# Recognition of a bacterial mRNA interferase by an antibody Fv

The target is an mRNA interferase, a bacterial enzyme that cleaves messenger RNA.

Target sequence: MVVKYTPKQKDIVYVDFNPTKGHEQKGYRPAVVISTDTFNKFTKMVIVCPITSNTKEFPTHYLLKETKQVTGSVLCEHIRSIDYEDRKVKFVEKMTDNDFSYVMSLLEACLSE

Starting design: VH: EVKLLESGPGLVQPSQTLSLTCTVSGFSVLLYLVSWVRQPPGKGLEWIAAIIGKRSKKYNSALKSRLSINRDTSKSQVFLKMNSLQTEDTAIYFCTRNLDGFQDDYWGPGTMVTVSS VL: DIQMTQSPPSLSASLGDKVTITCQASQDLRKNLAWYQQKPGKAPRQLIRYASKLSLGTPSRFSGSGSGRDFSFSISNVASEDIASYYCLQTLHPATFGAGTKLEIK

Backbone model:
Amino acid sequence: MVVKYTPKQKDIVYVDFNPTKGHEQKGYRPAVVISTDTFNKFTKMVIVCPITSNTKEFPTHYLLKETKQVTGSVLCEHIRSIDYEDRKVKFVEKMTDNDFSYVMSLLEACLSE
Amino acid sequence: EVKLLESGPGLVQPSQTLSLTCTVSGFSVLLYLVSWVRQPPGKGLEWIAAIIGKRSKKYNSALKSRLSINRDTSKSQVFLKMNSLQTEDTAIYFCTRNLDGFQDDYWGPGTMVTVSS
Amino acid sequence: DIQMTQSPPSLSASLGDKVTITCQASQDLRKNLAWYQQKPGKAPRQLIRYASKLSLGTPSRFSGSGSGRDFSFSISNVASEDIASYYCLQTLHPATFGAGTKLEIK
């Protein structure tokens, strides 16, 4: 079988957000899976927030503290839904509960008071 | 301009519950990490608790069973409650923004709490 | 909670000296460590963030280094205004302060 990886909540993955054509460079970008395992499996989609190395002080940008491989800030306000069967999605590491709780708190602050 | 100001009862008796309020301006308590730190007279700093957003609350493990941290965004306030006070809880209590090690942080002036019969 | 061992508990220095304070963590922090100055009767002030980055308004004679479990803080050219207590803080929550170092000038 071609696809064996089903993204799980708190996974940090690389996703090709903007596949290029011709000689343009493809860019894999890190993102954290915020959607639940049940949602991901049932829908064949994931909801993610991108991670950027261009860290700045901004209220909804969370600097990752406990990751081993990925560095940078989660853009909690940049929520994206991705069809992971149509895009190349590569597992990197699982985000710790401590980092993830902060991400979810900032994401929820974008949605309700 | 970011400001934080602590307020509390001053003098309380052992076994009572401490209630502290941090009133802030210049930022939203919904979007920033707000922490409580205490310092007993003549001693070092002790981190107590922090809150960010709706549900991320962290507590000093030794004190966790006695602590509760909450926020009211509309009043720009963060609250600390500590049950079952003892004389060793006598300290200056500070509230602070950001203790995240990445951003510059801001501190209130602190409020003295004395636990005595 | 992560334990922080700060050394020494006190220092006595002459004006112009270089002093160094260390903190050791019970687990890997990466660079999640900050240094604070507290003058008597005042709230603490952050001097160093992210192990080595100067906080806004921190004079360049202050420096920090280290990662993982071992961190150092130094003051070059100690001045009289540096009389204070100094604390490290590990910023993985629950956070933990070191026990502090009191700096005195001879």
């Amino acid at each position: 079988m071609v696809v064996k990886y089903t993204p799980k909540q708190k996974d940090i993955v690389y996703v090709d957000f903007n596949p290029t054509k011709g000689h343009e460079q493809k860019g894999y970008r890190p993102a954290v899976v915020i959607s639940t395992d049940t949602f991901n499996k049932f829908t064949k989609m994931v909801i993610v927030c991108p991670i950027t190395s261009n860290t700045k002080e901004f209220p909804t940008h969370y600097l990752l503290k406990e990751t081993k491989q990925v560095t940078g800030s989660v853009l909690c306000e940049h929520i994206r839904s991705i069809d992971y069967e149509d895009r190349k999605v590569k597992f990197v590491e699982k985000m710790t509960d401590n980092d993830f709780s902060y991400v979810m708190s900032l994401l929820e602050a974008c949605l309700s008071e | 301009e970011v400001k934080l100001l602590e307020s509390g009862p001053g003098l309380v008796q052992p076994s009572q519950t401490l209630s502290l309020t941090c009133t802030v301006s210049g930022f939203s308590v919904l979007l920033y990490l707000v922490s409580w730190v205490r310092q007993p007279p003549g001693k070092g700093l002790e981190w107590i608790a922090a809150i960010i957003g709706k549900r991320s609350k962290k507590y000093n493990s030794a004190l966790k069973s006695r602590l509760s941290i909450n926020r009211d965004t509309s009043k720009s306030q963060v609250f600390l409650k500590m049950n079952s006070l003892q004389t060793e809880d006598t300290a200056i209590y500070f509230c602070t923004r950001n203790l995240d090690g990445f951003q510059d942080d801001y501190w209130g002036p602190g409020t003295m709490v004395t636990v005595s019969s | 909670d992560i334990q922080m061992t700060q050394s020494p508990p006190s220092l006595s220095a002459s004006l112009g000296d270089k002093v160094t304070i260390t903190c050791q963590a019970s687990q890997d922090l990466r660079k999640n460590l900050a240094w604070y100055q507290q003058k008597p009767g005042k709230a603490p002030r952050q001097l160093i963030r992210y192990a080595s980055k100067l906080s806004l308004g921190t004079p360049s004679r202050f420096s920090g280094s280290g990662s993982g479990r071992d961190f150092s803080f130094s003051i070059s050219n100690v001045a009289s205004e540096d009389i204070a207590s100094y604390y490290c803080l590990q910023t993985l929550h629950p956070a933990t302060f070191g026990a502090g170092t009191k700096l005195e000038i001879k």

The site spans a helical face from Asn98 to Ala109, the terminal Ser112 and Glu113, and a short strand, His61 to Leu63, with its flanking loops. Binder residues are labelled VH or VL and numbered sequentially along each chain; all others belong to the target.

Every structure and effect on binding described here is computed, not measured. Each variant is built on the current lead, initially the starting design, and compared with it.

## VH glycine 53 to arginine and VH arginine 55 to leucine

VH Gly53 grazes Ser105, while VH Arg55 forms a salt bridge with Glu108. The variant comes out far behind in the prediction, with no reliable binding pose. Crowding at the glycine position and loss of the charge pair are both plausible causes.

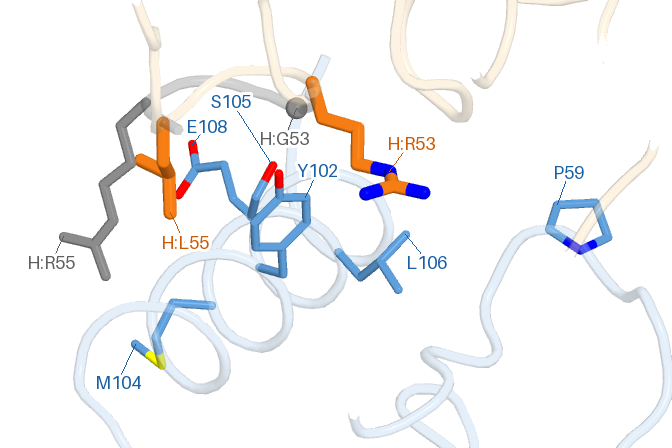
VH glycine 53 to arginine and VH arginine 55 to leucine near Ser105 and Glu108, with old side chains gray, new ones orange and target residues blue. Here and below, any dashes link polar atoms that lie close in one sampled model; a bond that most other predictions lack is treated as absent in the text.

## VH glycine 53 to isoleucine

Here the glycine beside Ser105 changes alone. The result is far inferior by the score, and the docking is again uncertain. Both bulky replacements fit the inference that this loop needs glycine's small size or backbone freedom.

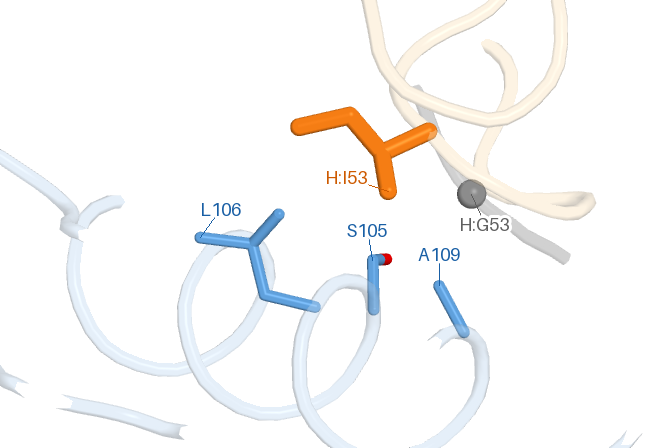
VH glycine 53 to isoleucine, with Ser105, Leu106 and Ala109.

## VH leucine 31 to asparagine and VL asparagine 32 to tyrosine

VH Leu31 rests on Pro59, and VL Asn32 lies against Lys65 and hydrogen-bonds to its backbone. The prediction puts this pair far behind. No dependable pose emerges, so contacts cannot show which mutation is responsible.

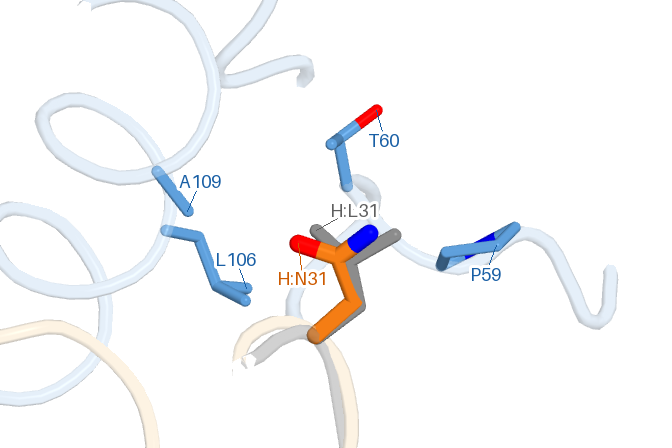
VH leucine 31 to asparagine, with Pro59 and Thr60.

## VH leucine 33 to tryptophan and VL arginine 30 to lysine

VH Leu33 touches Tyr102, while VL Arg30 hydrogen-bonds to Thr67 and the backbones of Lys65 and Thr67. By the score, the variant is inferior. The tryptophan still meets Tyr102, but the lysine keeps only the Thr67 backbone bond. Arginine's branched tip may serve this loop better, though the tryptophan could also contribute.

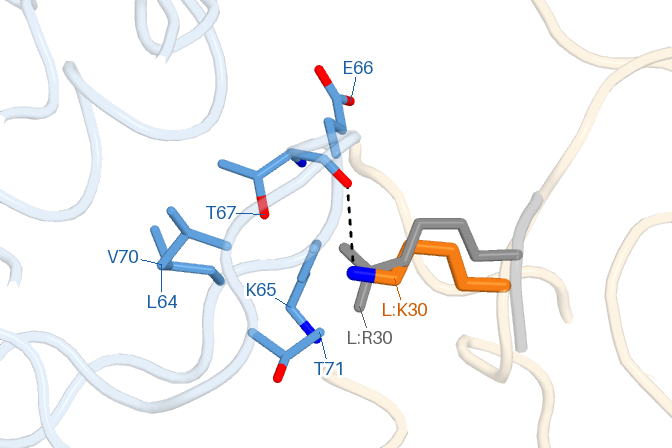
VL arginine 30 to lysine, with Lys65, Glu66 and Thr67.

## VH lysine 54 to tyrosine

VH Lys54 hydrogen-bonds to Ser112 and lies along Glu113. Tyrosine comes out behind in the prediction. It contacts Glu108 and Glu113 and bonds to the latter's backbone, but loses Ser112. This acidic end of the target probably prefers a positive partner.

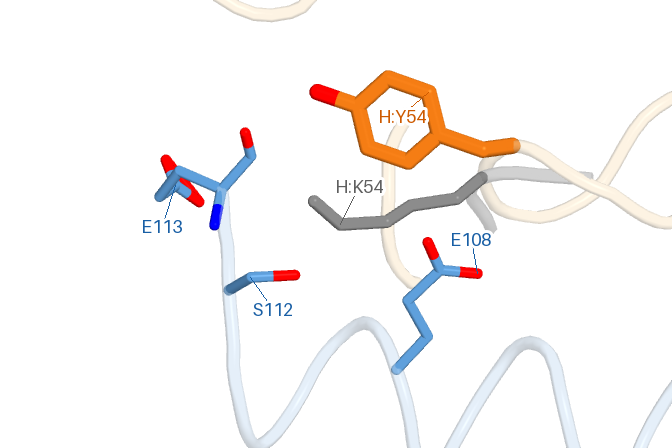
VH lysine 54 to tyrosine, with Glu108, Ser112 and Glu113.

## VH leucine 30 to glutamate and VH phenylalanine 102 to leucine

VH Leu30 covers Ala109 and Glu113, and VH Phe102 leans on Leu63. Together the mutations prove inferior by the score. The glutamate hardly reaches Ala109, and the new leucine shifts to Lys56 and Glu57. Lost nonpolar contact, or added negative charge near an acidic patch, may explain the decline.

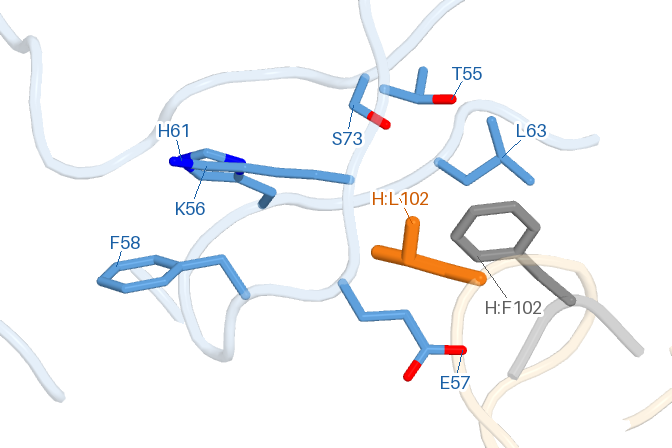
VH phenylalanine 102 to leucine, with Lys56, Glu57 and Leu63.

## VH glycine 101 to glutamine

VH Gly101 makes only glancing contact with Lys65. Glutamine comes out ahead in the prediction, and this variant becomes the current lead.

The new residue lies against Tyr62 and Leu63 and hydrogen-bonds to the Leu63 backbone. Nearby, VH Asp100 trades a backbone bond to Lys65 for a salt bridge, and VH Phe102 moves from Leu63 to Glu57 and Phe58. Glutamine apparently fills unused space while offering an amide to the strand's exposed backbone.

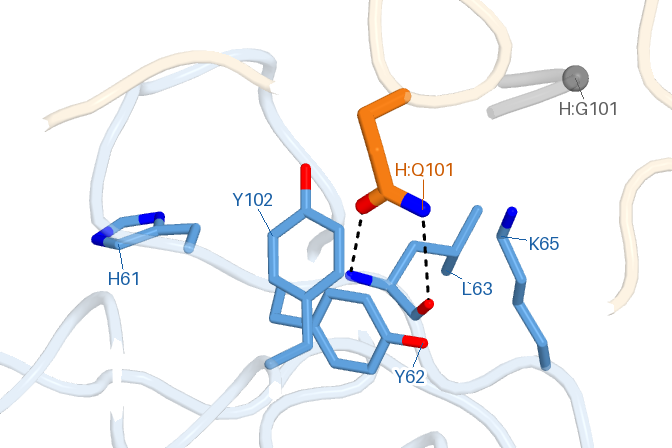
VH glycine 101 to glutamine, with Tyr62, Leu63 and Lys65.

## VL asparagine 32 to phenylalanine

VL Asn32 still touches Lys65 and bonds to its backbone. With phenylalanine the prediction is about level, and the lead is unchanged. The ring contacts Leu63 and Lys65, perhaps repaying the lost hydrogen bond with nonpolar surface.

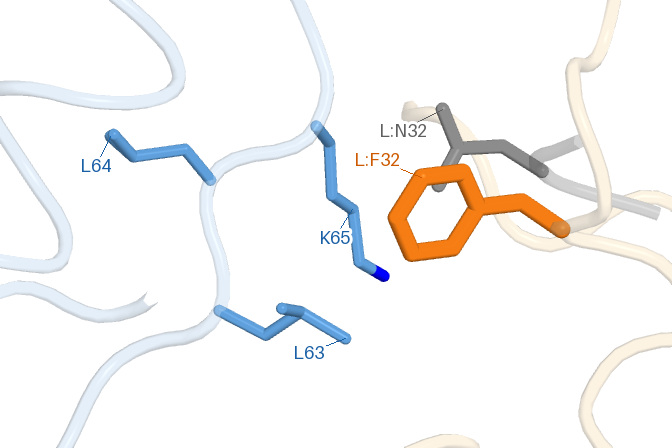
VL asparagine 32 to phenylalanine, with Leu63 and Lys65.

## VH serine 56 to arginine and VL histidine 93 to asparagine

VH Ser56 touches Ser101 and bonds through its backbone to Ser105; VL His93 makes a backbone hydrogen bond with Asn98. The variant is superior by the score, and both mutations pass into the current lead.

The arginine lies along Ser101 and Tyr102 and hydrogen-bonds to Asn98 and Ser101. VL Asn93 rests against Asn98, to which VL Leu92 gains a backbone bond. Arginine's reach and multiple donors plausibly suit this polar stretch of helix, although neither mutation is tested alone.

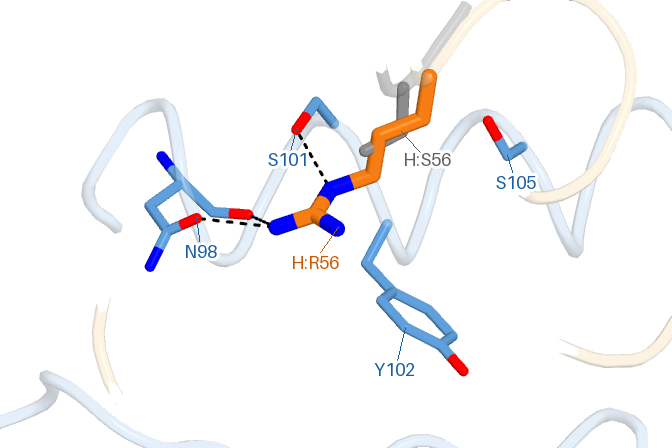
VH serine 56 to arginine, with Asn98, Ser101 and Tyr102.

## VH leucine 99 to methionine and VL leucine 92 to phenylalanine

VH Leu99 has no persistent target contact, whereas VL Leu92 touches Lys65 and Glu66 and bonds to Asn98. This pair comes out behind in the prediction. The phenylalanine loses Lys65, and VL Arg30 loses a bond to the Glu66 backbone. The ring may fit poorly, or the methionine, still out of contact, may act indirectly.

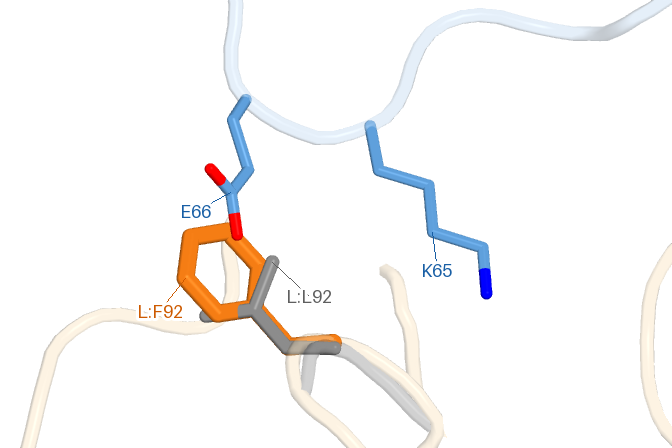
VL leucine 92 to phenylalanine, with Lys65 and Glu66.

## VH tyrosine 32 to leucine

VH Tyr32 sits against Pro59. The score finds leucine far inferior. It still touches Pro59, so the contacts do not explain the drop. An aromatic ring may cover the proline better or support the binder's loops.

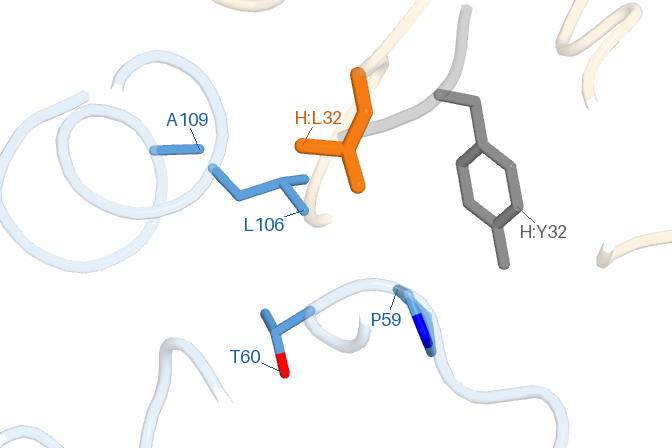
VH tyrosine 32 to leucine, with Pro59 and Thr60.

## VL threonine 91 to serine

VL Thr91 hydrogen-bonds through its backbone to Lys65. Serine falls behind in the prediction. That bond survives, but VL Leu92 and VL Asn93 both lose Asn98, suggesting that threonine's shape helps position the loop.

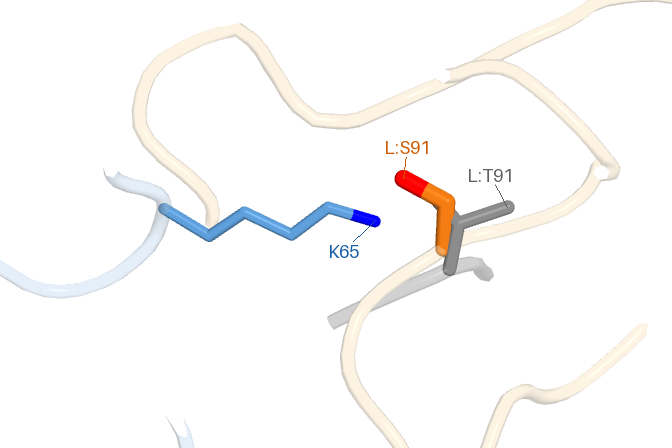
VL threonine 91 to serine, with Lys65.

## VH arginine 55 to lysine and VH phenylalanine 102 to leucine

VH Arg55 pairs with Glu108, and VH Phe102 now spans Glu57, Phe58 and Pro59. The combination is inferior by the score. Lysine scarcely reaches Glu108, and leucine leaves its three partners for Leu63. Either loss could matter: keeping charge or hydrophobicity need not preserve fit.

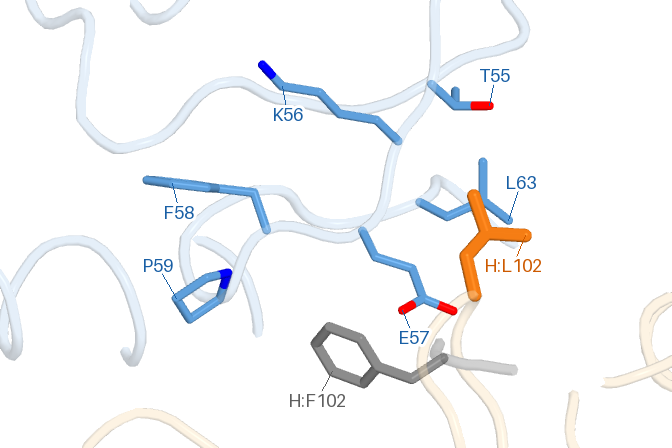
VH phenylalanine 102 to leucine, with Glu57, Phe58, Pro59 and Leu63.

## VH lysine 54 to asparagine and VL asparagine 32 to glutamate

VH Lys54 bonds to Ser112 and the Glu113 backbone, and VL Asn32 to the Lys65 backbone. The prediction places this variant behind. The new asparagine only brushes Ser105 and Glu108, while the glutamate touches Lys65 without a hydrogen bond or salt bridge. Both lost anchors may contribute.

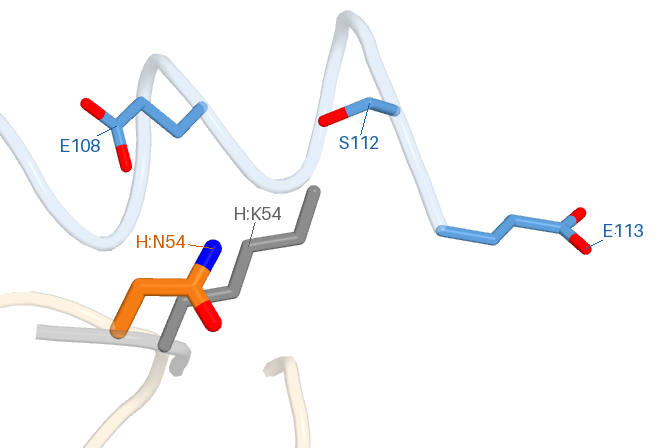
VH lysine 54 to asparagine, with Glu108, Ser112 and Glu113.

## VH arginine 56 to proline and VL threonine 91 to leucine

VH Arg56 engages Asn98, Ser101 and Tyr102, while VL Thr91 bonds to Lys65. By the score, the result is far inferior. Proline retains just a trace of contact with Ser101. Leucine keeps the Lys65 bond, but VL Leu92 loses Asn98 and VL Arg49 loses its salt bridge with Glu57. The missing arginine network is a likely cause, possibly compounded by loop distortion.

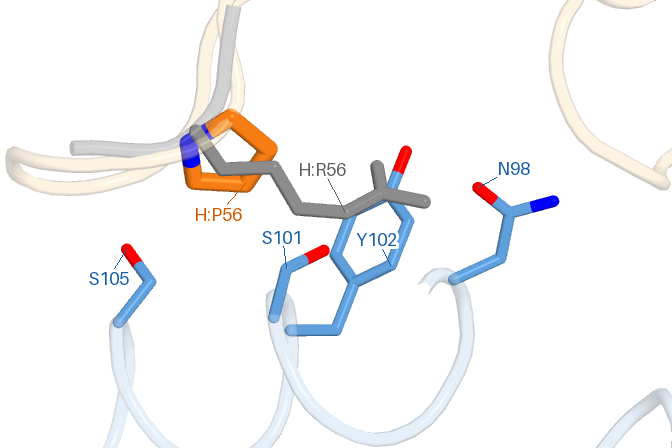
VH arginine 56 to proline, with Asn98, Ser101 and Tyr102.

## VH arginine 55 to tyrosine and VH glutamine 101 to histidine

VH Arg55 holds Glu108, and VH Gln101 lies against Tyr62 and Leu63. This variant comes out far behind in the prediction. Tyrosine hardly meets Glu108, and histidine leaves the strand for Tyr102. Losing the salt bridge and the Leu63 backbone bond together probably accounts for the fall.

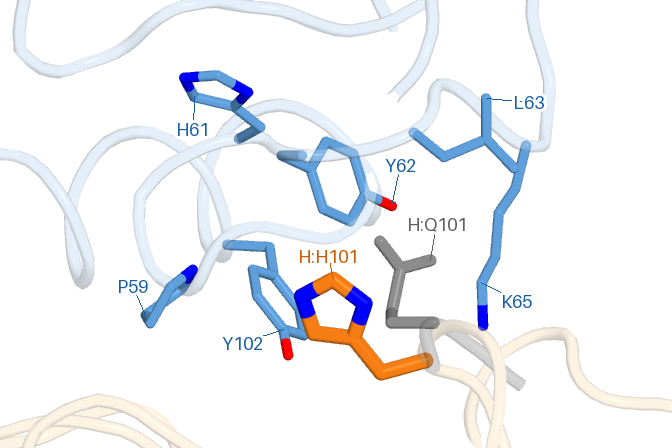
VH glutamine 101 to histidine, with Tyr62, Leu63 and Tyr102.

## VH isoleucine 52 to leucine and VH lysine 58 to arginine

VH Ile52 contacts Tyr102 and bonds through its backbone to Ser105; VH Lys58 now only grazes Asn98. The score is essentially unchanged, and the lead stands. Leucine touches Tyr102, Ser105 and Leu106, and arginine bonds to Asn98 and Ser101. However, the Ser105 bond disappears and VL Leu92 and VL Asn93 lose Asn98, so gains and losses may cancel.

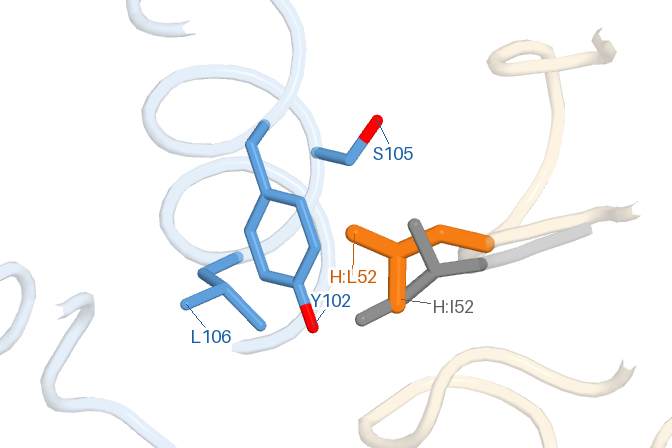
VH isoleucine 52 to leucine, with Tyr102, Ser105 and Leu106.

## The final design

The best design combines VH glycine 101 to glutamine, VH serine 56 to arginine and VL histidine 93 to asparagine. It comes out far ahead of the start in the prediction, with a confidently modelled interface.

Final design: VH: EVKLLESGPGLVQPSQTLSLTCTVSGFSVLLYLVSWVRQPPGKGLEWIAAIIGKRRKKYNSALKSRLSINRDTSKSQVFLKMNSLQTEDTAIYFCTRNLDQFQDDYWGPGTMVTVSS VL: DIQMTQSPPSLSASLGDKVTITCQASQDLRKNLAWYQQKPGKAPRQLIRYASKLSLGTPSRFSGSGSGRDFSFSISNVASEDIASYYCLQTLNPATFGAGTKLEIK

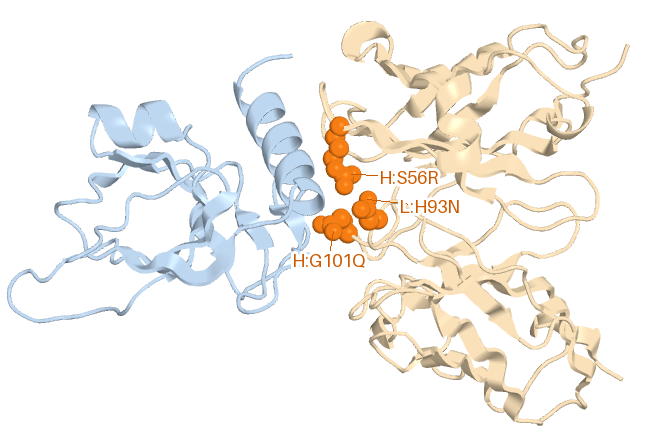
The final complex, with the target pale blue, the binder pale orange and the side chains that differ from the start as orange spheres.

## What this target wants from a binder

Along the helix and terminus, the predictions favor long, positive side chains: VH Arg56 at Asn98 and Ser101, accompanied by VL Asn93; VH Arg55 at Glu108; and VH Lys54 at Ser112 and Glu113. Around the strand, they favor VH Gln101 against Tyr62 and Leu63, and the aromatic VH Tyr32 and VH Phe102 near Pro59. VH Asp100 and VL Arg49 supply opposite charges for Lys65 and Glu57, while VL Arg30 bonds to the loop at Glu66 and Thr67.

The predictions disfavor bulk at VH Gly53 and replacement of VH Lys54, VH Tyr32 or VL Thr91. Every variant that replaces VH Arg55 or VH Phe102 also falls behind, though always with a second mutation. Even conservative exchanges deserve caution, since the modelled fit seems to depend on shape and reach as much as on chemical class.